# Designing a minibinder for MBF1

The target is the transcription factor MBF1 from Gammaproteobacteria.

Target sequence: MKTRHVTLSPRTSLSLRLFAGLIEEGRLRKGWTRDELAERVGVGVVTIRQVAKGSPRVAIGTYFEAATLVGVSLFSDDLDTLRREHDTQRERLTLLPKRASRQHDEPIDDDF

Starting binder: MSVEEIEAEFDAALASVWSSFESELRQNGLASVIEEFEELVDDEDDDLRPFEIVREQRSNPGFRRAWREFKRDFGREFIRFLRKMREALS

Structure prediction before any mutation:
């Protein structure tokens, strides 16, 4: 049986590594192990290790749930709104609704 | 749209996001930071190294503004990518 191998450009991979860094920093701020984050997201720890590496093979909802739980600000208002409007499956948060409206109302924070 | 086409679209979108990020960094005299990221494009030895650059630079106002804009632009394109992948796989 043949498995589809996903390959993204090196620059895209770098971007995902930066995103993984944001998630990892948030996790460490919460004082959580990867096992604890995995439990809260509802996935196995192997999946959380793939999130930490920026893997594109991880389900969409897993990235958003992890980022939300650890407080990554780039999704906070949008993700909560979209989840309320469309999300009836927490383990399959894989699509954001069509009403993802976010304007220039981001809070002033010195997020590192 | 196929998975391969969606991935190619995401690659192109992120190339544009990076172009804007680098332009902002240059305008703020941070060409050396651009060079550090460029070295990592071909080198995936340390998963945390790219974010360490962010941590070193985020006290610099010019970097912080560029970084905030990068995060916003990346988040938007990542959401679009994930939405399209869900449609293609469902």
């Amino acid at each position: 049986m043949k498995t589809r191998h996903v390959t993204l450009s090196p620059r895209t991979s770098l971007s995902l590594r930066l995103f993984a860094g944001l998630i990892e920093e948030g996790r460490l701020r919460k004082g959580w192990t990867r096992d604890e984050l995995a439990e809260r997201v509802g996935v196995g720890v192997v999946t959380i290790r793939q999130v930490a590496k920026g893997s594109p093979r991880v389900a969409i909802g897993t990235y958003f749930e992890a980022a939300t739980l650890v407080g990554v600000s780039l999704f906070s208002d949008d993700l909560d709104t979209l989840r309320r409007e469309h999300d009836t499956q927490r383990e399959r948060l894989t699509l954001l609704p069509k009403r993802a409206s976010r304007q220039h109302d981001e809070p002033i924070d010195d997020d590192f | 749209m196929s998975v391969e086409e969606i991935e190619a679209e995401f690659d192109a979108a992120l190339a544009s996001v990076w172009s804007s990020f680098e332009s902002e960094l240059r305008q703020n005299g941070l060409a050396s930071v651009i060079e550090e990221f460029e070295e990592l494009v071909d080198d995936e030895d340390d998963d945390l190294r790219p974010f360490e650059i962010v941590r070193e630079q985020r006290s610099n106002p010019g970097f912080r503004r560029a970084w905030r804009e990068f995060k916003r632009d990346f988040g938007r394109e990542f959401i679009r990518f994930l939405r399209k992948m869900r449609e293609a796989l469902s």

All structures and binding effects described here are model predictions, not experimental findings.

## Helix 4 and the loop before helix 3

What do R64K and R83M do in the binder's helix 4?

Prediction: Binding is expected to be about the same. Neither position holds a steady target contact before or after. The starting design remains the reference, the best design so far, on which each variant is built.

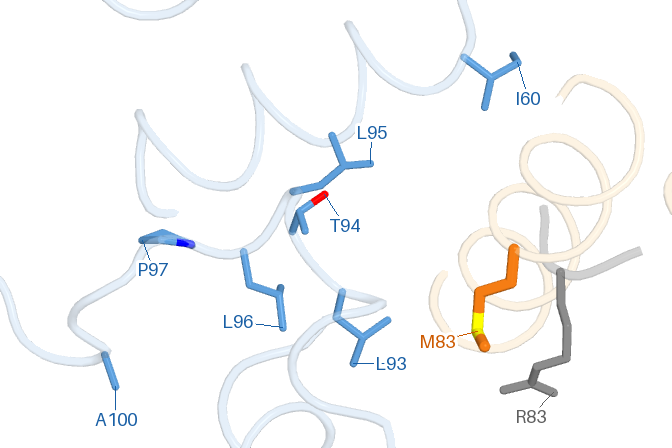
R83M near target Ile60 and Leu93, with the old side chain gray, the new one orange and target residues blue. The close-ups each come from a single predicted structure, whose polar contacts are dashed; the description keeps to bonds found in a majority of the models.

How does the loop change E44F fare?

Prediction: The variant is expected to be a much weaker binder, with no reliable bound arrangement. Binder Glu44 only grazes target Arg17, so contacts explain little; an oily ring may suit this acidic loop poorly.

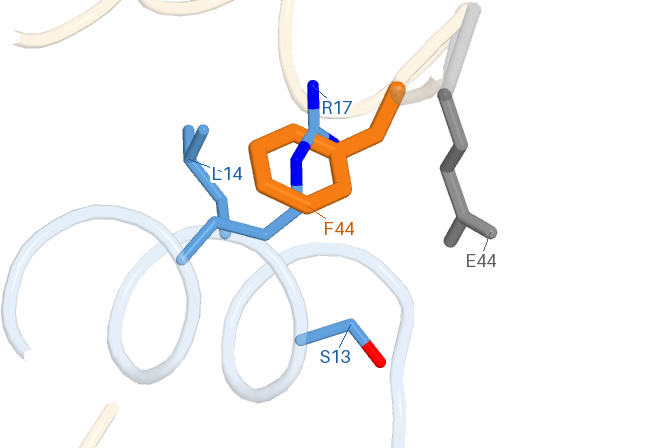
E44F overlaid on the earlier pose, with target Ser13, Leu14 and Arg17.

What about L14Y in helix 1 with R64Y in helix 4?

Prediction: A much weaker binder is expected, and its placement is uncertain. Binder Leu14 rests against target Thr12, where tyrosine may be too bulky, though either change could be responsible.

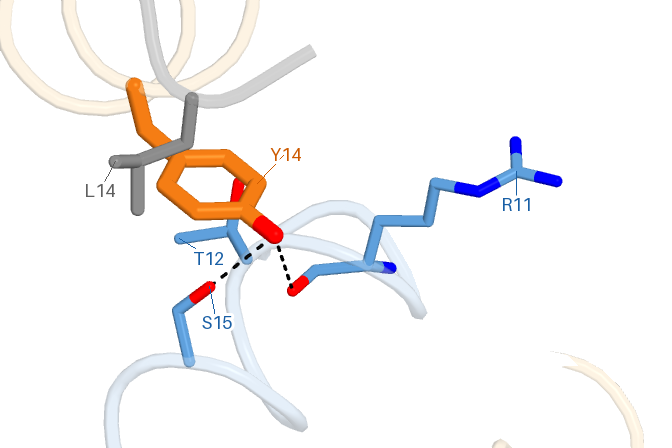
L14Y with target Arg11, Thr12 and Ser15.

What follows from combining L14D, V41L, F70R and L82A?

Prediction: This variant is also expected to bind much more weakly, without a dependable pose. The original side chains meet target Thr12, Pro10, Leu18 and the Ile60/Phe64 pair, respectively. Adding charges and trimming a leucine plausibly spoils this largely hydrophobic packing.

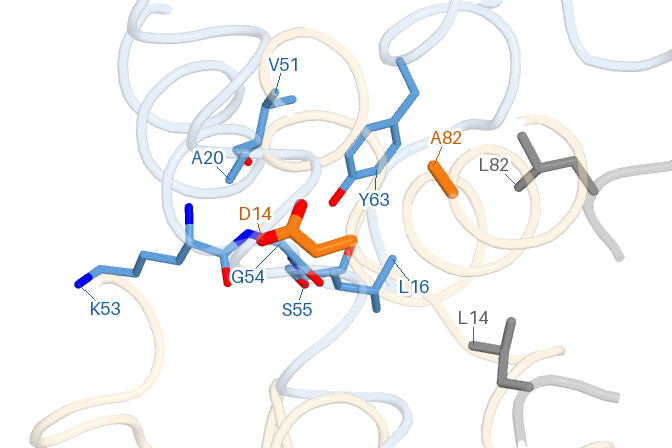
L14D and L82A overlaid on the earlier pose, with target residues including Leu16 and Tyr63.

How do D47W in the loop and V54L in helix 3 compare?

Prediction: The pair is expected to make a weaker binder. Binder Trp47 gains packing against target Glu24, Ala52 and Lys53, and binder Leu54 against target Leu18 and Phe112. However, binder Arg58 loses its salt bridge to target Glu25. Added packing does not guarantee improvement.

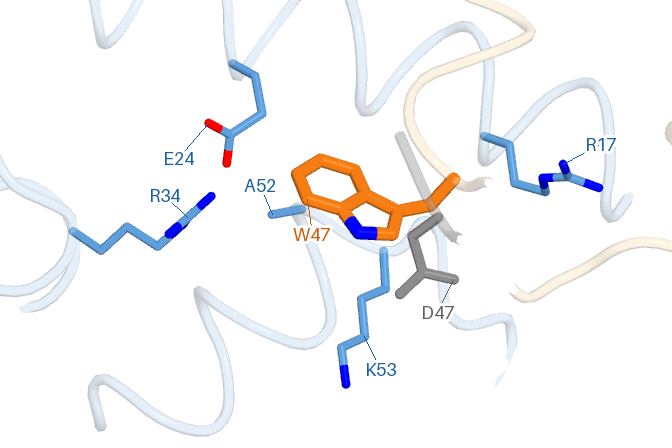
D47W with target Glu24, Ala52 and Lys53.

And the loop change D43E together with R64Y?

Prediction: Expected binding is essentially unchanged. Binder position 43 loses its backbone hydrogen bond to target Arg17, while binder Asp47 gains a salt bridge there, perhaps compensating. Binder Tyr64 makes no steady contact and seems tolerated, pointing to L14Y as the earlier problem.

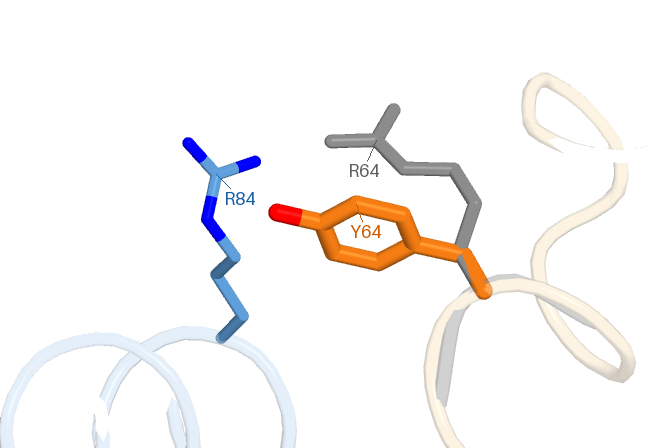
R64Y with target Arg84, the old binder overlaid on the new pose.

## Along the target's helix from Pro10 to Phe19

What happens with S19D, V41L, E44D and F74M, spread across the binder?

Prediction: The variant is expected to be a stronger binder and becomes the reference. In helix 1, Asp19 forms a salt bridge with target Arg11, where serine had no steady contact. In helix 2, Leu41 retains target Pro10 and also reaches target Leu14. Binder Asp44 brushes target Arg17 and Lys53, and binder Met74 keeps the packing against target Ser15 and Phe19.

The pose shifts, moving binder Phe10 from target Thr12 to Ile60. Charge pairing and a longer hydrophobic reach may both help, but no change is isolated.

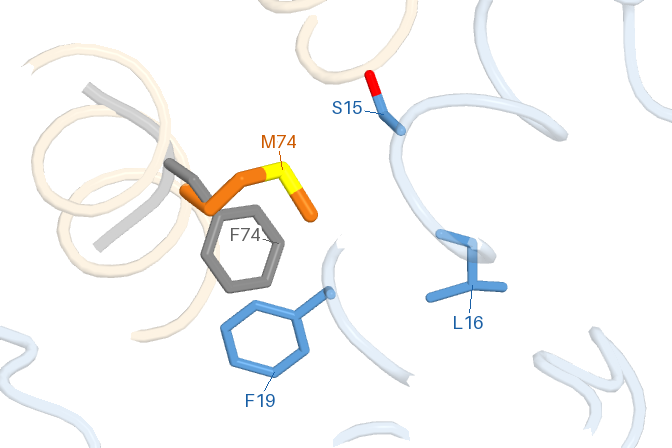
F74M with target Ser15, Leu16 and Phe19, the old binder overlaid on the new pose.

What does F70V do in helix 4?

Prediction: Expect a much weaker binder. Binder Phe70 lies against target Ser15 and Leu18, while valine holds neither, probably because it is too short. The pose moves, and helix 1 loses backbone hydrogen bonds to target Thr12 and Ser15.

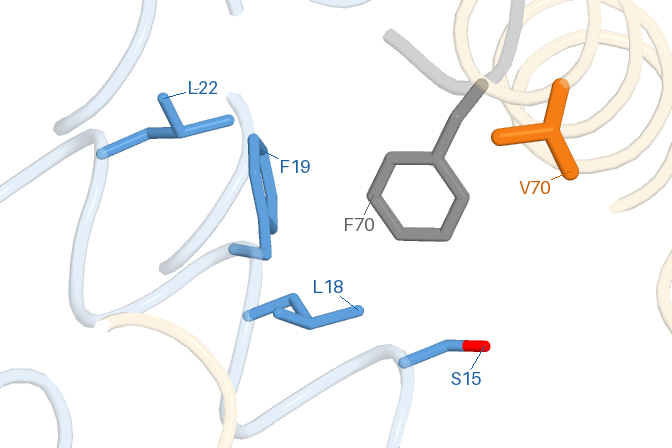
F70V with target Ser15, Leu18, Phe19 and Leu22.

## The end of helix 4, the loop and helix 1

How does I79V, farther along helix 4, fare?

Prediction: The variant is expected to bind about as well as the reference, which stays. Valine keeps target Phe75 but loses Phe64, suggesting that isoleucine's extra reach is dispensable.

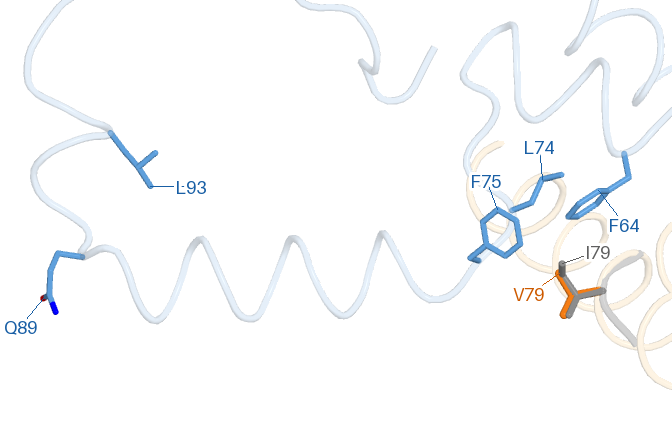
I79V with target Phe64, Leu74 and Phe75.

What is the effect of D47N in the loop?

Prediction: This change is expected to give a weaker binder. Binder Asp47 forms a salt bridge with target Arg34 and touches Ala52. Neutral asparagine instead hydrogen-bonds to target Arg17, and the pose shifts. Their similar sizes suggest that the negative charge matters.

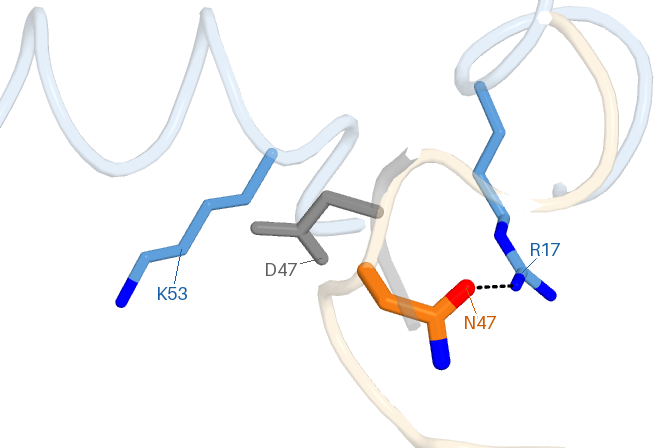
D47N with target Arg17 and Lys53, the old binder overlaid on the new pose.

What about L14V and A15V in helix 1, plus K71I and R86K in helix 4?

Prediction: A weaker binder is expected. Binder Val14 touches target Arg11 and Thr12 but loses the backbone hydrogen bond to Ser15, and binder Val15 loses alanine's contacts with target Arg11 and Thr12. Binder position 71 still meets target Leu22, while 86 remains unengaged.

The shifted pose also breaks binder Asp19's salt bridge. Valines, which branch near the backbone, may sit poorly in helix 1.

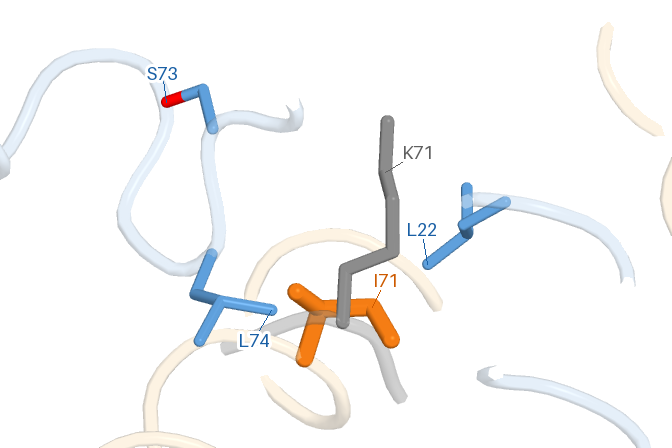
K71I with target Leu22, Ser73 and Leu74.

How do E7S, D43E, D47L and F70T work together?

Prediction: The variant is expected to be a far weaker binder and cannot be placed reliably. Binder Glu7 has no steady contact, and D43E was tolerated earlier. Losing binder Asp47's charge and Phe70's ring are likelier causes, since each loss hurts alone.

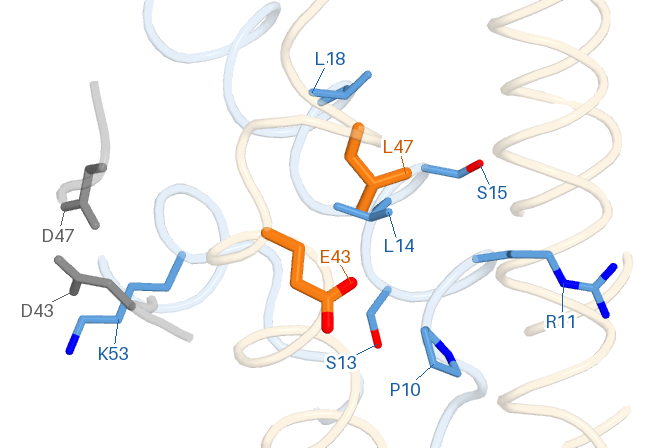
D47L and D43E overlaid on the earlier pose, with target residues including Leu14 and Lys53.

What do F78M and L82M do near the end of helix 4?

Prediction: Together they are expected to make a stronger binder, which becomes the reference. Binder Met78 keeps target Phe19 and Ile60 but gives up Tyr63 and Phe64; binder Met82 still meets target Phe64. Flexible methionines may fit this hydrophobic patch more comfortably, though the contacts do not explain the gain.

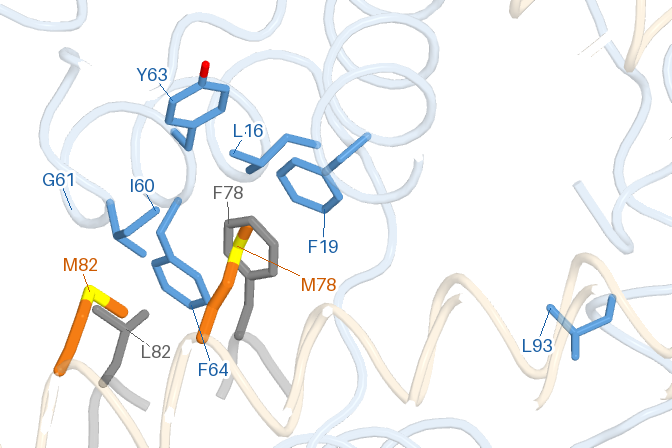
F78M and L82M with target Phe19, Ile60, Tyr63 and Phe64.

## Helix 3 and the surrounding helices

What comes of E7M, A15W, F37V and F51H, across the first three helices?

Prediction: A far weaker binder is expected, with an uncertain pose. Binder Glu7 only skims target His5, while binder Ala15, Phe37 and Phe51 meet target Arg11, Leu18 and Glu25, respectively. Tryptophan could crowd helix 1 and valine leave a gap, but the effects cannot be separated.

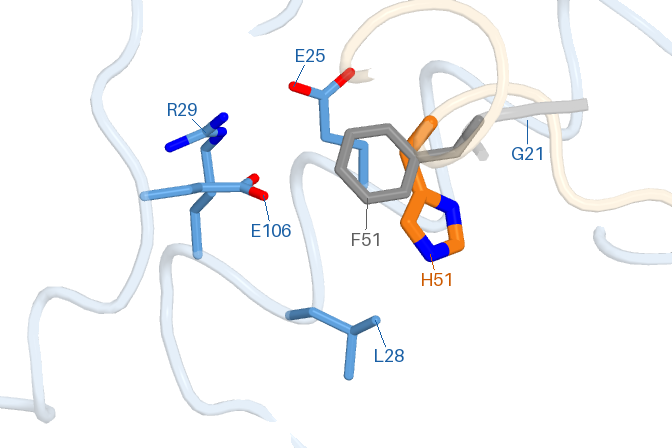
F51H overlaid on the earlier pose, with target Gly21, Glu25 and Leu28.

And F10Q, F37M, E38S and D46Y, from helix 1 to the loop?

Prediction: Binding is expected to be much weaker, again without a trustworthy pose. The changes replace the rings against target Ile60 and Leu18, a glutamate grazing target Leu14, and an aspartate with a backbone hydrogen bond to target Arg17. Lost hydrophobic packing and negative charge may both contribute.

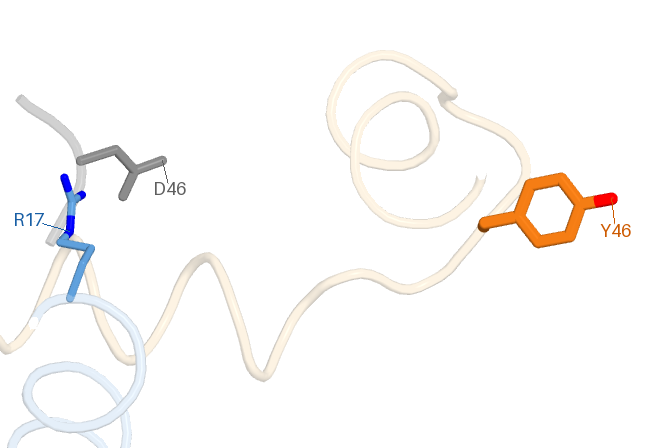
D46Y overlaid on the earlier pose, with target Arg17.

What does S2T do at the binder's N-terminus?

Prediction: No real difference in binding is expected, and the reference stays. Neither small polar side chain steadily touches the target.

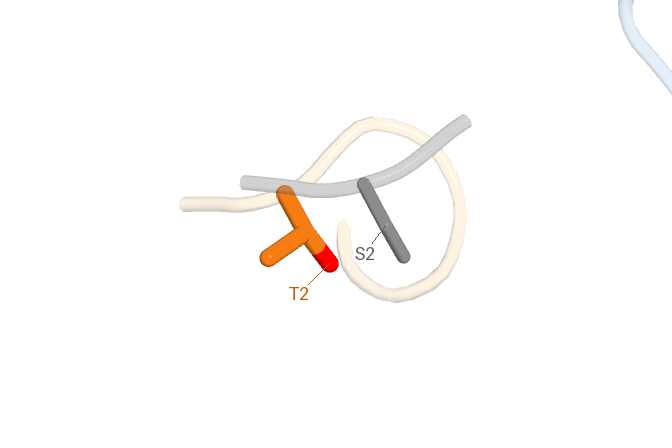
S2T, with no target residue close enough to draw.

How does F51Q in helix 3 fare?

Prediction: The variant is expected to be a stronger binder and takes over as the reference. Glutamine keeps the contact with target Glu25 and adds Gly21. The pose shifts, bringing binder Leu14 against target Ser15, though binder Asp43 loses its backbone hydrogen bond to target Arg17. A flexible amide may suit the charged neighborhood better than a phenyl ring.

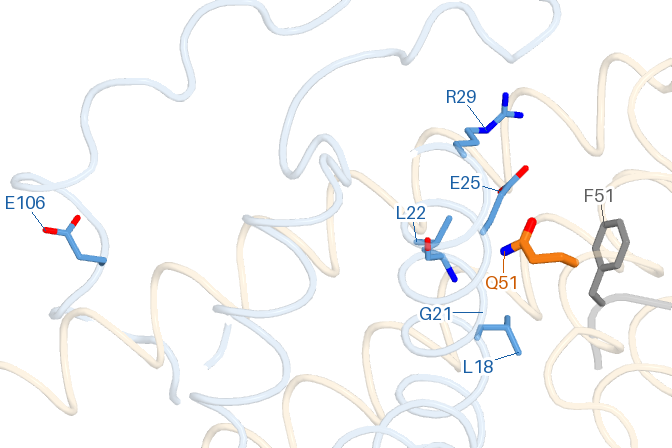
F51Q with target Gly21, Leu22 and Glu25.

What happens when Q51F joins L40Y in helix 2 and R64S and R72L in helix 4?

Prediction: This combination is expected to be a much weaker binder. Binder Phe51 adds target Leu18 and Leu22, and binder Leu72 settles against target Phe75, while Ser64 stays unengaged. Yet binder Tyr40 only grazes target Arg17, where leucine packed, and the shifted pose pulls binder Leu14 off target Ser15. The reversal at 51 probably accounts for only part of the loss.

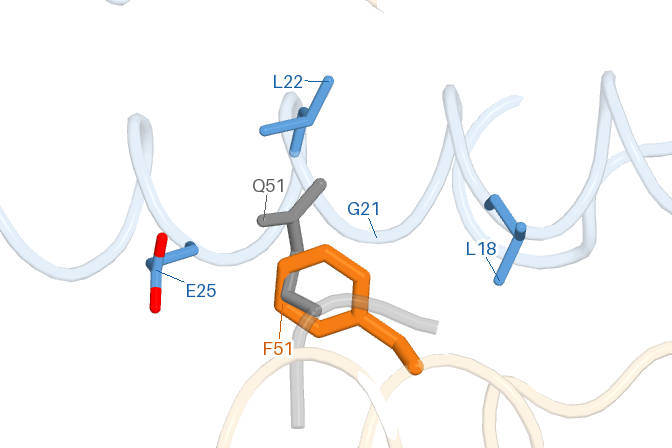
Q51F with target Leu18, Gly21, Leu22 and Glu25.

What about E9Q and F10T in helix 1, with F70L and R72K in helix 4?

Prediction: The expectation is a much weaker binder. As the pose shifts, binder Thr10 loses target Ile60, and binder Leu70 loses target Ser15 and Leu18. Binder positions 9 and 72 have little or no contact either way, so the missing rings are the likelier cause.

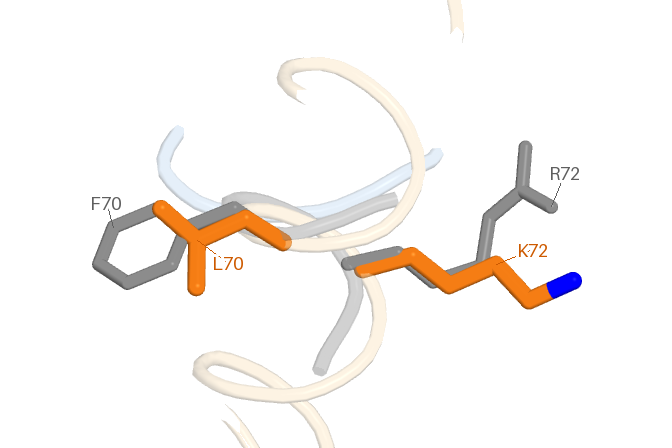
F70L and R72K, the old binder overlaid on the new pose, with no target residue close enough to draw.

## What the target wants

The best design carries S19D, V41L, E44D, F51Q, F74M, F78M and L82M. It is expected to be a much stronger binder than the start, with a confidently modelled interface.

Final binder: MSVEEIEAEFDAALASVWDSFESELRQNGLASVIEEFEELLDDDDDDLRPQEIVREQRSNPGFRRAWREFKRDMGREMIRFMRKMREALS

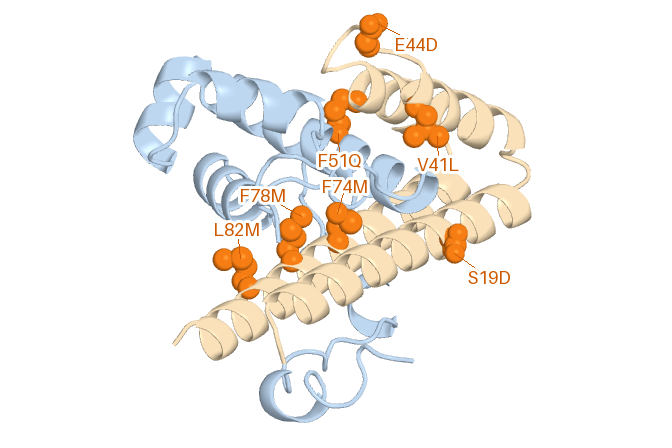
The final complex, with the target pale blue, the binder pale orange and side chains that differ from the start as orange spheres.

The predictions favor a hydrophobic core, with binder Trp18, Phe37, Trp67 and Phe70 around target Leu18. Phe70 has the clearest support, since every variant replacing it fares much worse. Binder Phe10 and the methionines at 74, 78 and 82 cover the patch formed by target Phe19, Ile60 and Phe64. Along the target's Pro10 to Ser15 stretch, binder Leu14, Ala15 and Leu41 are favored, although they are tested only in combinations.

Around that core, the predictions favor acidic and polar side chains: binder Asp19 at target Arg11, binder Asp47 at target Arg34 and Lys53, and binder Gln51 beside target Glu25. They argue against shrinking binder Phe70, neutralizing Asp47 or putting aromatic rings into the acidic loop.